# Designing an antibody against an HTH OST-type domain

Our target is the HTH OST-type domain-containing protein from Panagrolaimus sp. JU765: MPPDDFEKIRRQVHTIVSTDANGMSLEDLLEDIKAMFGYDLPELAKDHGYTAVQLLEMMVDDVIVETNGDEYWIQAMVKQDTKHV

We start from this antibody Fv, its heavy chain (HC) and light chain (LC) each numbered sequentially: VH: QVQLVQSGAEVKKPGASVKVSCKASGYFDDNRGISWVRQAPGQGIEWMGWIGASGDETNYAQKVQGRVTMTTDRSTSTAYMDLRSLRSDDTAVYYCARGRLRGLGGEVRPVGMDVWGQGTTVTVSS VL: DVVMTQSPLSLPVTLGQPASISCRSSQSLLFLPGLNYLNWFQQRPGQSPRRLIYKAKLRASGVPDRFSGSGSGTDFTLKISRVEAEDVGFYYCMQDFSGPNTFGGGTKVEIK

Backbone model:
Amino acid sequence: MPPDDFEKIRRQVHTIVSTDANGMSLEDLLEDIKAMFGYDLPELAKDHGYTAVQLLEMMVDDVIVETNGDEYWIQAMVKQDTKHV
Amino acid sequence: QVQLVQSGAEVKKPGASVKVSCKASGYFDDNRGISWVRQAPGQGIEWMGWIGASGDETNYAQKVQGRVTMTTDRSTSTAYMDLRSLRSDDTAVYYCARGRLRGLGGEVRPVGMDVWGQGTTVTVSS
Amino acid sequence: DVVMTQSPLSLPVTLGQPASISCRSSQSLLFLPGLNYLNWFQQRPGQSPRRLIYKAKLRASGVPDRFSGSGSGTDFTLKISRVEAEDVGFYYCMQDFSGPNTFGGGTKVEIK
């Protein structure tokens, strides 16, 4: 996957996931991406040889992917060096 | 392919109570919520409230506040709606519908009603 | 509560012709750009409702592509590009933007 395309997707994902402090299901994230940006993340990932979950797991600075069997929960990464002023 | 299967039809007298069940197959045990709605004969859809699959969160419509209790049984993946002090205008088909809980804007609520039960007819007549 | 207003209340249609149903909300359902919390349901005679459209424009699984949703903010439309006999029934919009979830009054689609 081209680096610029990955960075665009990463920022789009972070924008959505950040709206819910408790995270969201993978299903919710995929729905919101499709509504906002018009693409199907699983299909886009498949075109580059990945699953949607594999792409999300590569976004180590932005998201946490948790799994329970075949269900996935996506949370925004909270950086420890980030402080409220 | 999740299904919601509701309990059978009920005939009640005014002043009685009814308890409708809604059993989920498969996906009842995470961040799901069950909404309850009803539809009087020849009328539109009226929201009654929702309950989280854990049973810890409930929200009731003002019109039925004080007469309704919603509960869950996690071991059987079943939600319940108990409507008390029945009146003739409670005659309706009662539906359960599943959604995902979202914390959007600081308020937790179910989003979507992607799976619906088959409905439970409750008739209240003297 | 968010008030949802549908029009028309009754929509007689000719088989094979397009149909359009309007839904308006008393407040904006737009959460983020392109992200509206508006749903469309179909209720065929004697059946429970089923979801057709979510997020204003996304088709639910198994819904034919002759159904489409559009609109943003407070003004939304459900379109059927070519009406089939099986499309007879009631159609409802519903907002899940803020609690309580509220429904439009419904639109009866029938063959003329």

Every structure and binding outcome here comes from computational prediction, not from measurement.

## Trial 1: HC G55N and D114K

Let's begin with HC G55N in CDR-H2 and HC D114K in CDR-H3. Neither original residue keeps steady contact with the target. Here's the takeaway for this pair: predicted binding improves.

HC K114 forms a salt bridge with target E27, and HC N31 gains a hydrogen bond to target E71, while HC N55 finds no partner. Replacing an acid with a base near a glutamate plausibly helps, though we can't separate the two changes. We carry both forward.

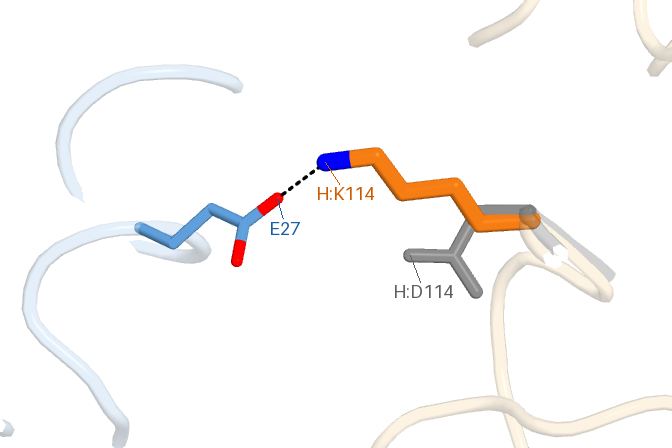
HC D114K beside target E27, with the old side chain gray, the new one orange and the target blue. Dashes in these pictures mark polar contacts in a single prediction; only those that persist from model to model count as bonds in the text.

## Trial 2: HC L101E and E107S

Now take HC L101E and E107S, at CDR-H3 positions with no lasting target contact. If these changes are made, the antibody is predicted to bind far worse than the best design so far.

It can't be placed reliably on the target, so we have no contacts to read. Perhaps this acidic surface repels the new glutamate, but either change could be responsible. We keep neither.

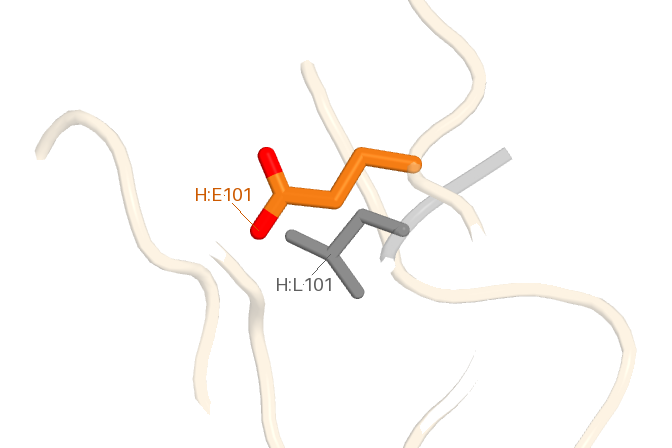
HC L101E, with no target residue near enough to draw.

## Trial 3: HC L104Y

HC L104Y replaces a CDR-H3 leucine that just grazes target D20. Incorporating it is expected to reduce affinity.

The tyrosine only brushes target T19. HC R102 gains a salt bridge to target D20 but stops packing against D28, HC R100 loses its packing against target E27, and HC N31 loses its hydrogen bond to target E71. The larger ring may unsettle its neighbors while offering little itself. The leucine stays.

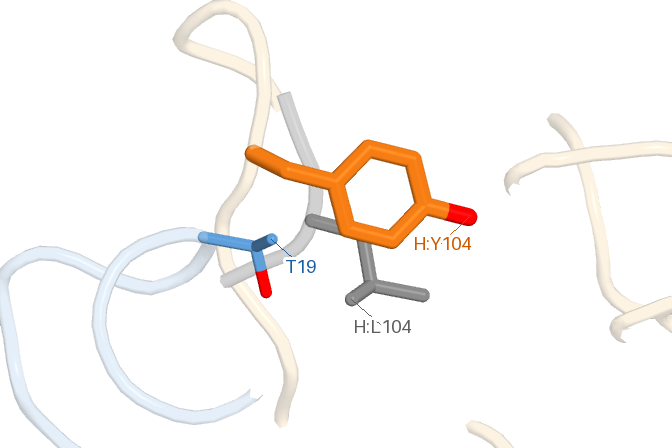
HC L104Y beside target T19.

## Trial 4: HC D29K, LC L32I and K55Y

Consider HC D29K with LC L32I and K55Y. HC D29, in CDR-H1, sits near the similarly charged target E71. LC L32, in CDR-L1, rests against target T19 and M36. LC K55, in CDR-L2, forms salt bridges with target E31 and D32 and touches A35. Relative to the best design so far, predicted affinity is lowered.

No dependable binding arrangement emerges. Tyrosine can't replace lysine's charge, which makes LC K55Y a reasonable suspect, though an unproven one. We drop all three.

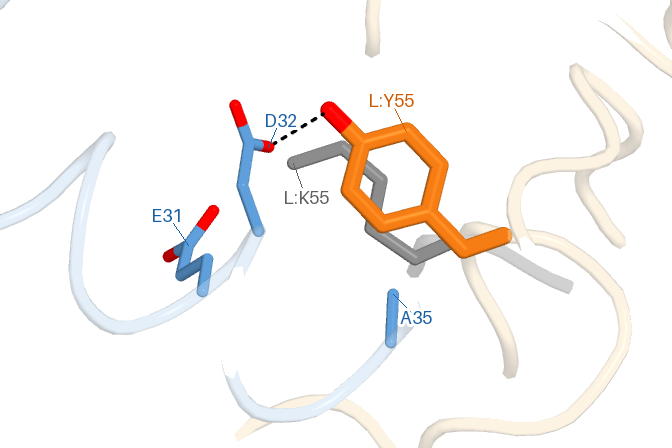
LC K55Y with target E31, D32 and A35.

## Trial 5: HC D29R, LC Y54V and L58H

Here HC D29R, again near target E71, joins LC Y54V and L58H. The framework residue LC Y54 lies against target E31, and LC L58, in CDR-L2, covers target K34 and A35. The takeaway for this trio: modelled binding deteriorates sharply.

The complex is too uncertain to inspect. A short valine and a polar histidine may cover that target helix poorly, outweighing any relief of charge repulsion. None is retained.

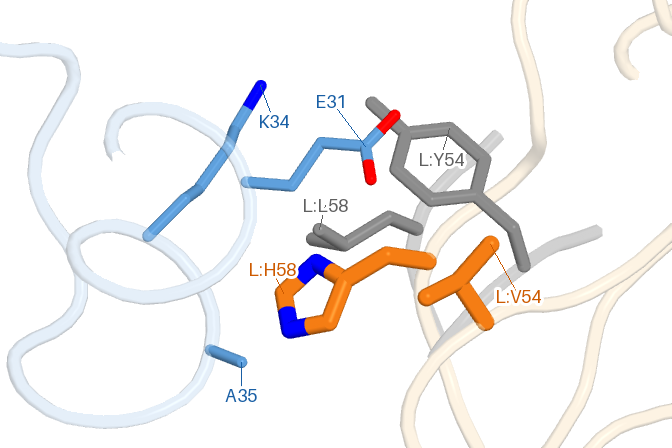
LC L58H and Y54V with target E31, K34 and A35.

## Trial 6: LC P33E and L58K

LC P33E replaces a CDR-L1 proline that skims target M36, and LC L58K replaces the leucine over target K34 and A35. If we make both, we expect far worse binding.

The antibody finds no convincing placement. Losing proline could loosen the loop, and lysine would bring positive charge beside target K34. Both explanations are guesses, and we discard the pair.

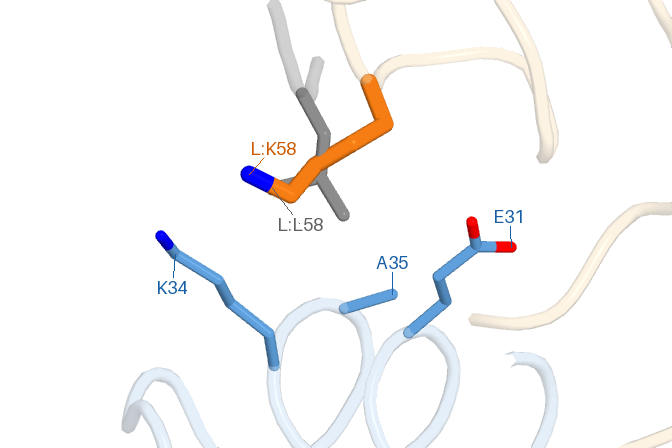
LC L58K with target E31, K34 and A35.

## Trial 7: HC G105D, LC L32M and L58K

Now LC L58K, over target K34 and A35, comes with HC G105D and LC L32M. The CDR-H3 glycine lightly touches target T19, while LC L32 contacts target T19 and M36. Incorporating these changes greatly reduces predicted affinity.

Again we have no trustworthy complex. LC L58K is shared with trial 6, but an aspartate near target D20 could also hurt. We leave these behind.

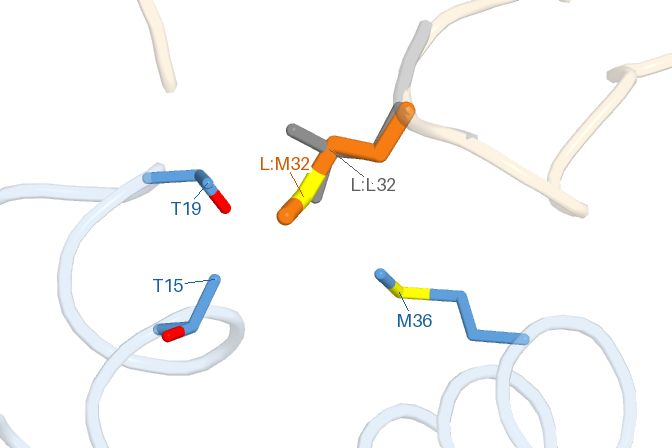
LC L32M, overlaid on the earlier design's pose, with target T15, T19 and M36.

## Trial 8: HC G106Y and E107S

Consider HC G106Y and E107S, CDR-H3 neighbors that don't consistently reach the target. Against the best design so far, computed affinity is lowered.

Neither new residue engages the target, and HC R102 even gains a salt bridge to target D20. The contacts don't explain the loss, although the loop may need glycine's flexibility. We keep the originals.

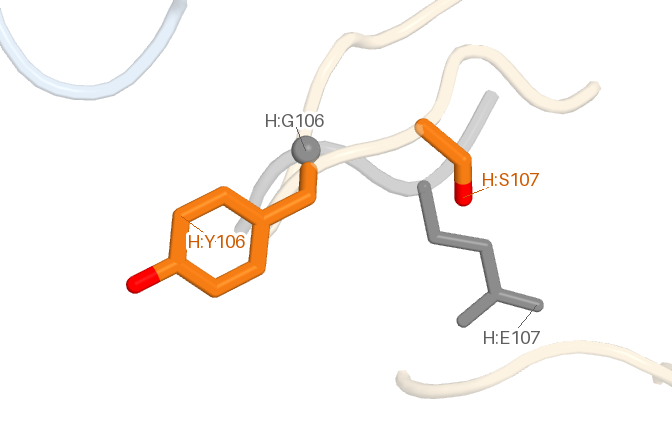
HC G106Y and E107S, with no target residue close enough to show.

## Trial 9: HC F28T

HC F28T puts a small polar residue in place of a CDR-H1 aromatic ring that has no regular target partner. Here's the takeaway: predicted binding holds roughly steady.

The threonine has no partner either, and HC N31 loses its hydrogen bond to target E71. Apparently neither the ring nor that bond matters much here. We don't adopt the change.

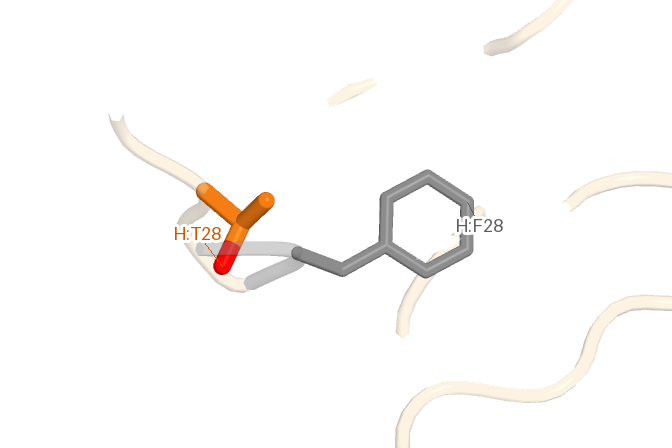
HC F28T, with no target residue within drawing range.

## Trial 10: HC R102I and G106Y

Back in CDR-H3, we combine HC R102I and G106Y. The arginine lies along target D28 and forms salt bridges with D28 and D32, while the glycine has no stable contact. If both changes are made, the antibody is predicted to bind far worse.

Its position on the target becomes uncertain. Since isoleucine can't pair with aspartate, lost salt bridges are a likely cause, though HC G106Y may contribute. Neither goes forward.

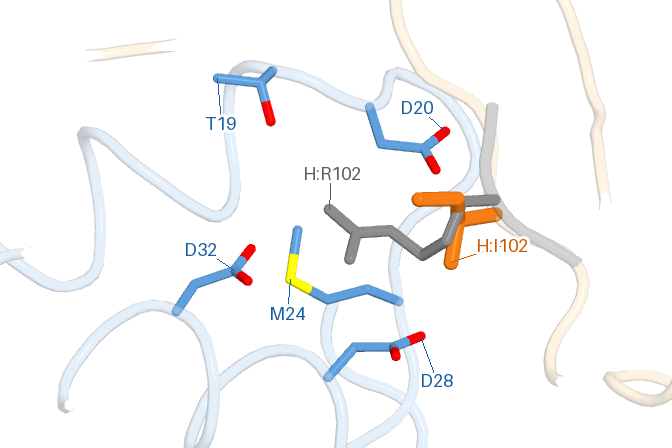
HC R102I, overlaid on the earlier design's pose, with target T19, D20, M24, D28 and D32.

## Trial 11: LC F31L

LC F31L changes a CDR-L1 phenylalanine that leans on target T19. Incorporating it is expected to boost affinity.

Leucine preserves that contact. Next door, LC L32 now also reaches target T15 and I16, and HC R102 adds a salt bridge to target D20. That bridge also appears in two losing trials, so the likelier explanation is that a smaller hydrophobic side chain lets CDR-L1 settle against the helix. This becomes the best design so far.

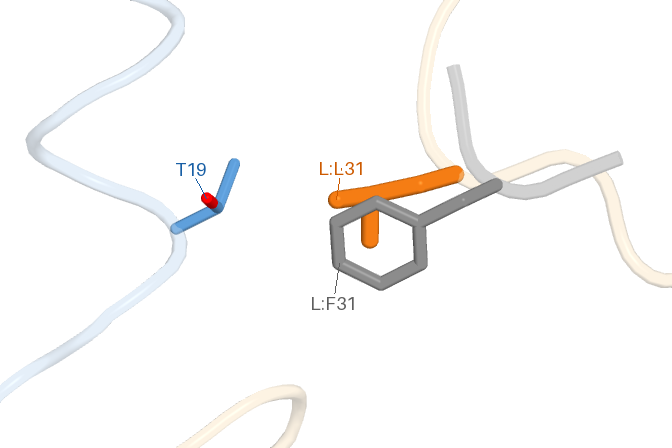
LC F31L beside target T19.

## Trial 12: HC R102I, L104R and E107S

Consider HC R102I, L104R and E107S, all in CDR-H3. HC R102 currently bridges to target D20 and D32 and lies against M24 and D28. HC L104 grazes target T19 and D20, and HC E107 has no steady partner. Relative to the best design so far, predicted affinity is much lower.

HC I102 scarcely reaches target D20 and D28, and HC S107 stays unengaged. HC R104 is busy: it bridges to target D32, hydrogen-bonds to T19 and, through its backbone, D20, and presses against D20 and M24. Yet LC L31 loses target T19, and LC Y37 loses its hydrogen bond to target D32. Moving the arginine may disturb the light chain's grip. We set these changes aside.

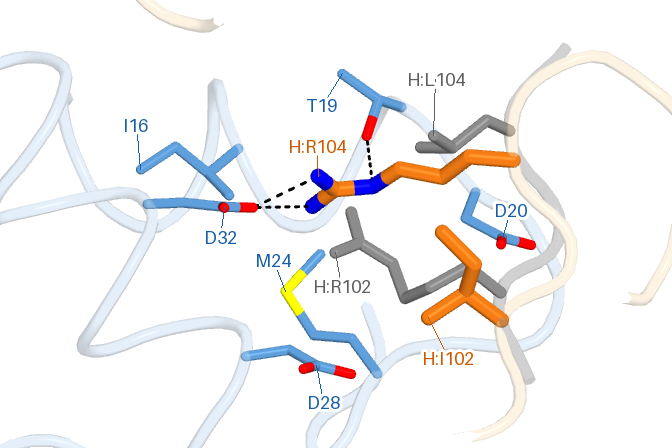
HC L104R and R102I with target I16, T19, D20, M24, D28 and D32.

## Trial 13: LC L35H, Y37N and K57F

Let's turn to LC L35H, Y37N and K57F. In CDR-L1, the leucine contacts target D32 and M36, and the tyrosine hydrogen-bonds to D32. In CDR-L2, the lysine touches target A35 and hydrogen-bonds to its backbone. The takeaway: computed binding deteriorates badly.

We get no reliable complex. Asparagine may be too short, histidine too polar, and phenylalanine's ring can't donate a hydrogen bond, but we can't apportion blame. All three are dropped.

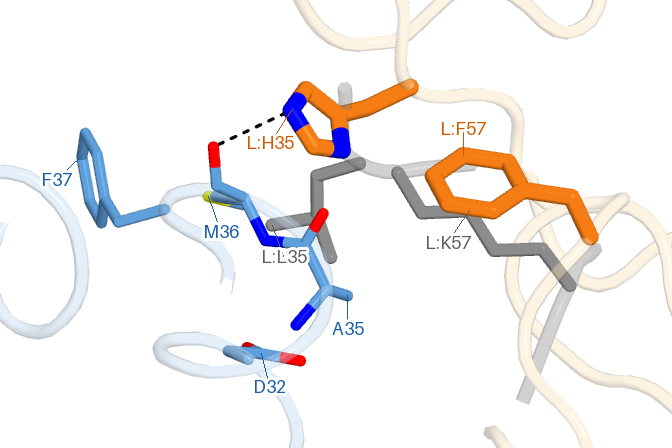
LC L35H and K57F with target D32, A35, M36 and F37.

## Trial 14: HC R100S

HC R100S removes a CDR-H3 arginine that lies against target E27 and D28 and forms a salt bridge with E27. If we make this change, the antibody is predicted to bind better.

Serine hydrogen-bonds to target D28 and touches W73. The HC L101 backbone bonds to target N22, and HC R102 and L104 settle against target D20. Some contacts go: HC N31 with target E71, HC R102's packing with target D28, and LC L35 with target M36. A closer loop fit seems to outweigh the lost charge. We keep the serine.

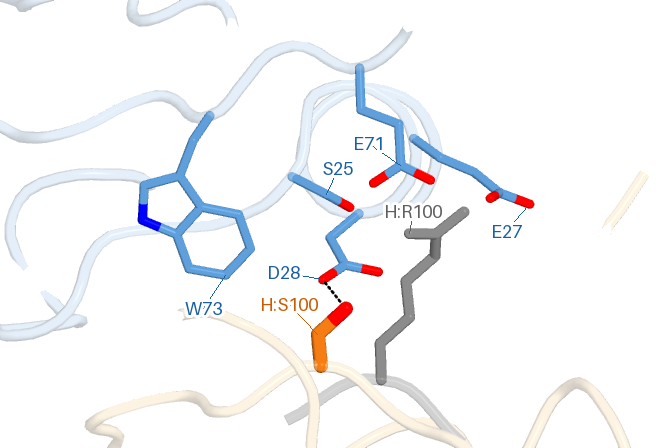
HC R100S with target S25, E27, D28, E71 and W73.

## Trial 15: HC F28T, D30S and LC L58I

Now HC F28T returns with HC D30S and LC L58I. In CDR-H1, HC F28 has no consistent contact and HC D30 just brushes target N68. LC L58 covers target K34 and A35. Incorporating the three boosts predicted affinity.

The antibody shifts. HC T28 and S30 both contact target E71, the threonine with a hydrogen bond, while LC I58 keeps leucine's partners. HC N31 bonds to the backbone of target Y72, and HC R98 bridges to target E27. HC L101 trades its bond to target N22 for a backbone-to-backbone bond with S25, and HC S100 releases target D28 and W73.

HC F28T alone makes little difference in trial 9, so its contacts seem to depend on context, perhaps on removing the nearby aspartate. We keep all three without crediting any one.

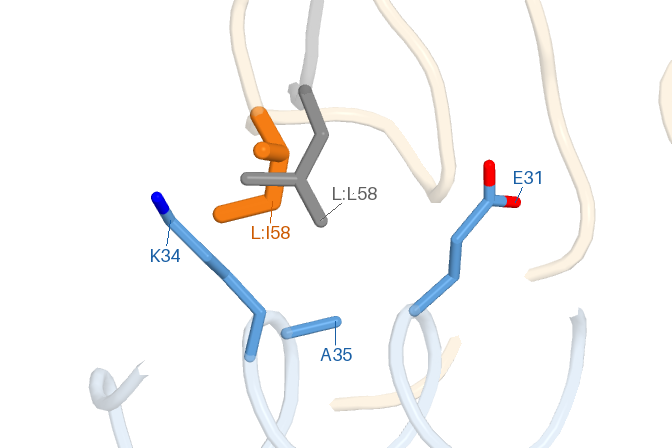
LC L58I with target E31, K34 and A35.

## What this target wants from a binder

The best design overall carries HC F28T, D30S, G55N, R100S and D114K with LC F31L and L58I. Its interface is confidently modelled, and it is predicted to bind far better than our starting antibody.

Here is its sequence: VH: QVQLVQSGAEVKKPGASVKVSCKASGYTDSNRGISWVRQAPGQGIEWMGWIGASNDETNYAQKVQGRVTMTTDRSTSTAYMDLRSLRSDDTAVYYCARGSLRGLGGEVRPVGMKVWGQGTTVTVSS VL: DVVMTQSPLSLPVTLGQPASISCRSSQSLLLLPGLNYLNWFQQRPGQSPRRLIYKAKIRASGVPDRFSGSGSGTDFTLKISRVEAEDVGFYYCMQDFSGPNTFGGGTKVEIK

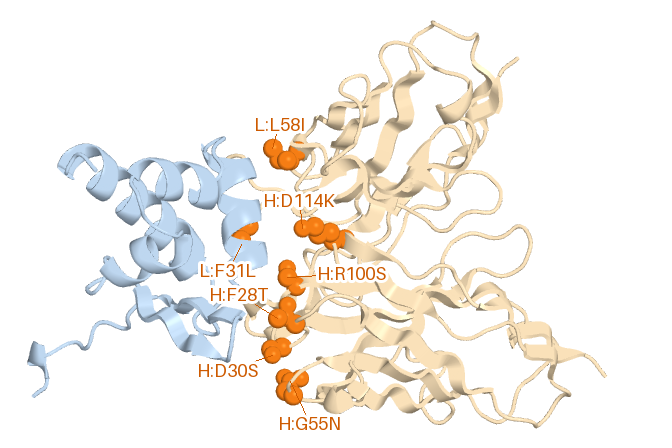
The final complex, with the target pale blue, the binder pale orange and side chains that differ from the start as orange spheres.

So what do the predictions favor? First, well-placed positive charge facing the target's acidic helix. HC R32, R98 and K114 meet target E27, LC R51 meets target E31, and HC R102 and LC K55 meet target D28 and D32.

Second, they favor a close fit. A small serine at HC 100 and glycines at HC 103, 105 and 106 accompany a CDR-H3 backbone that hydrogen-bonds along the target loop from D20 to S25. Small, neutral polar residues at HC 28, 30 and 31 suit the target strand from E71 to W73.

Third, they favor aliphatic side chains at LC 31, 32, 35 and 58, covering the helices around target T19, A35 and M36. LC Y54 adds packing, and LC Y37 and K57 supply hydrogen bonds.

They disfavor tyrosine at HC 104. More tentatively, because these changes come in groups, they argue against removing HC R102 or LC K55, adding acids or bulk to CDR-H3, shortening the light chain's contacting tyrosines, and putting polar or charged side chains at LC 35 or 58.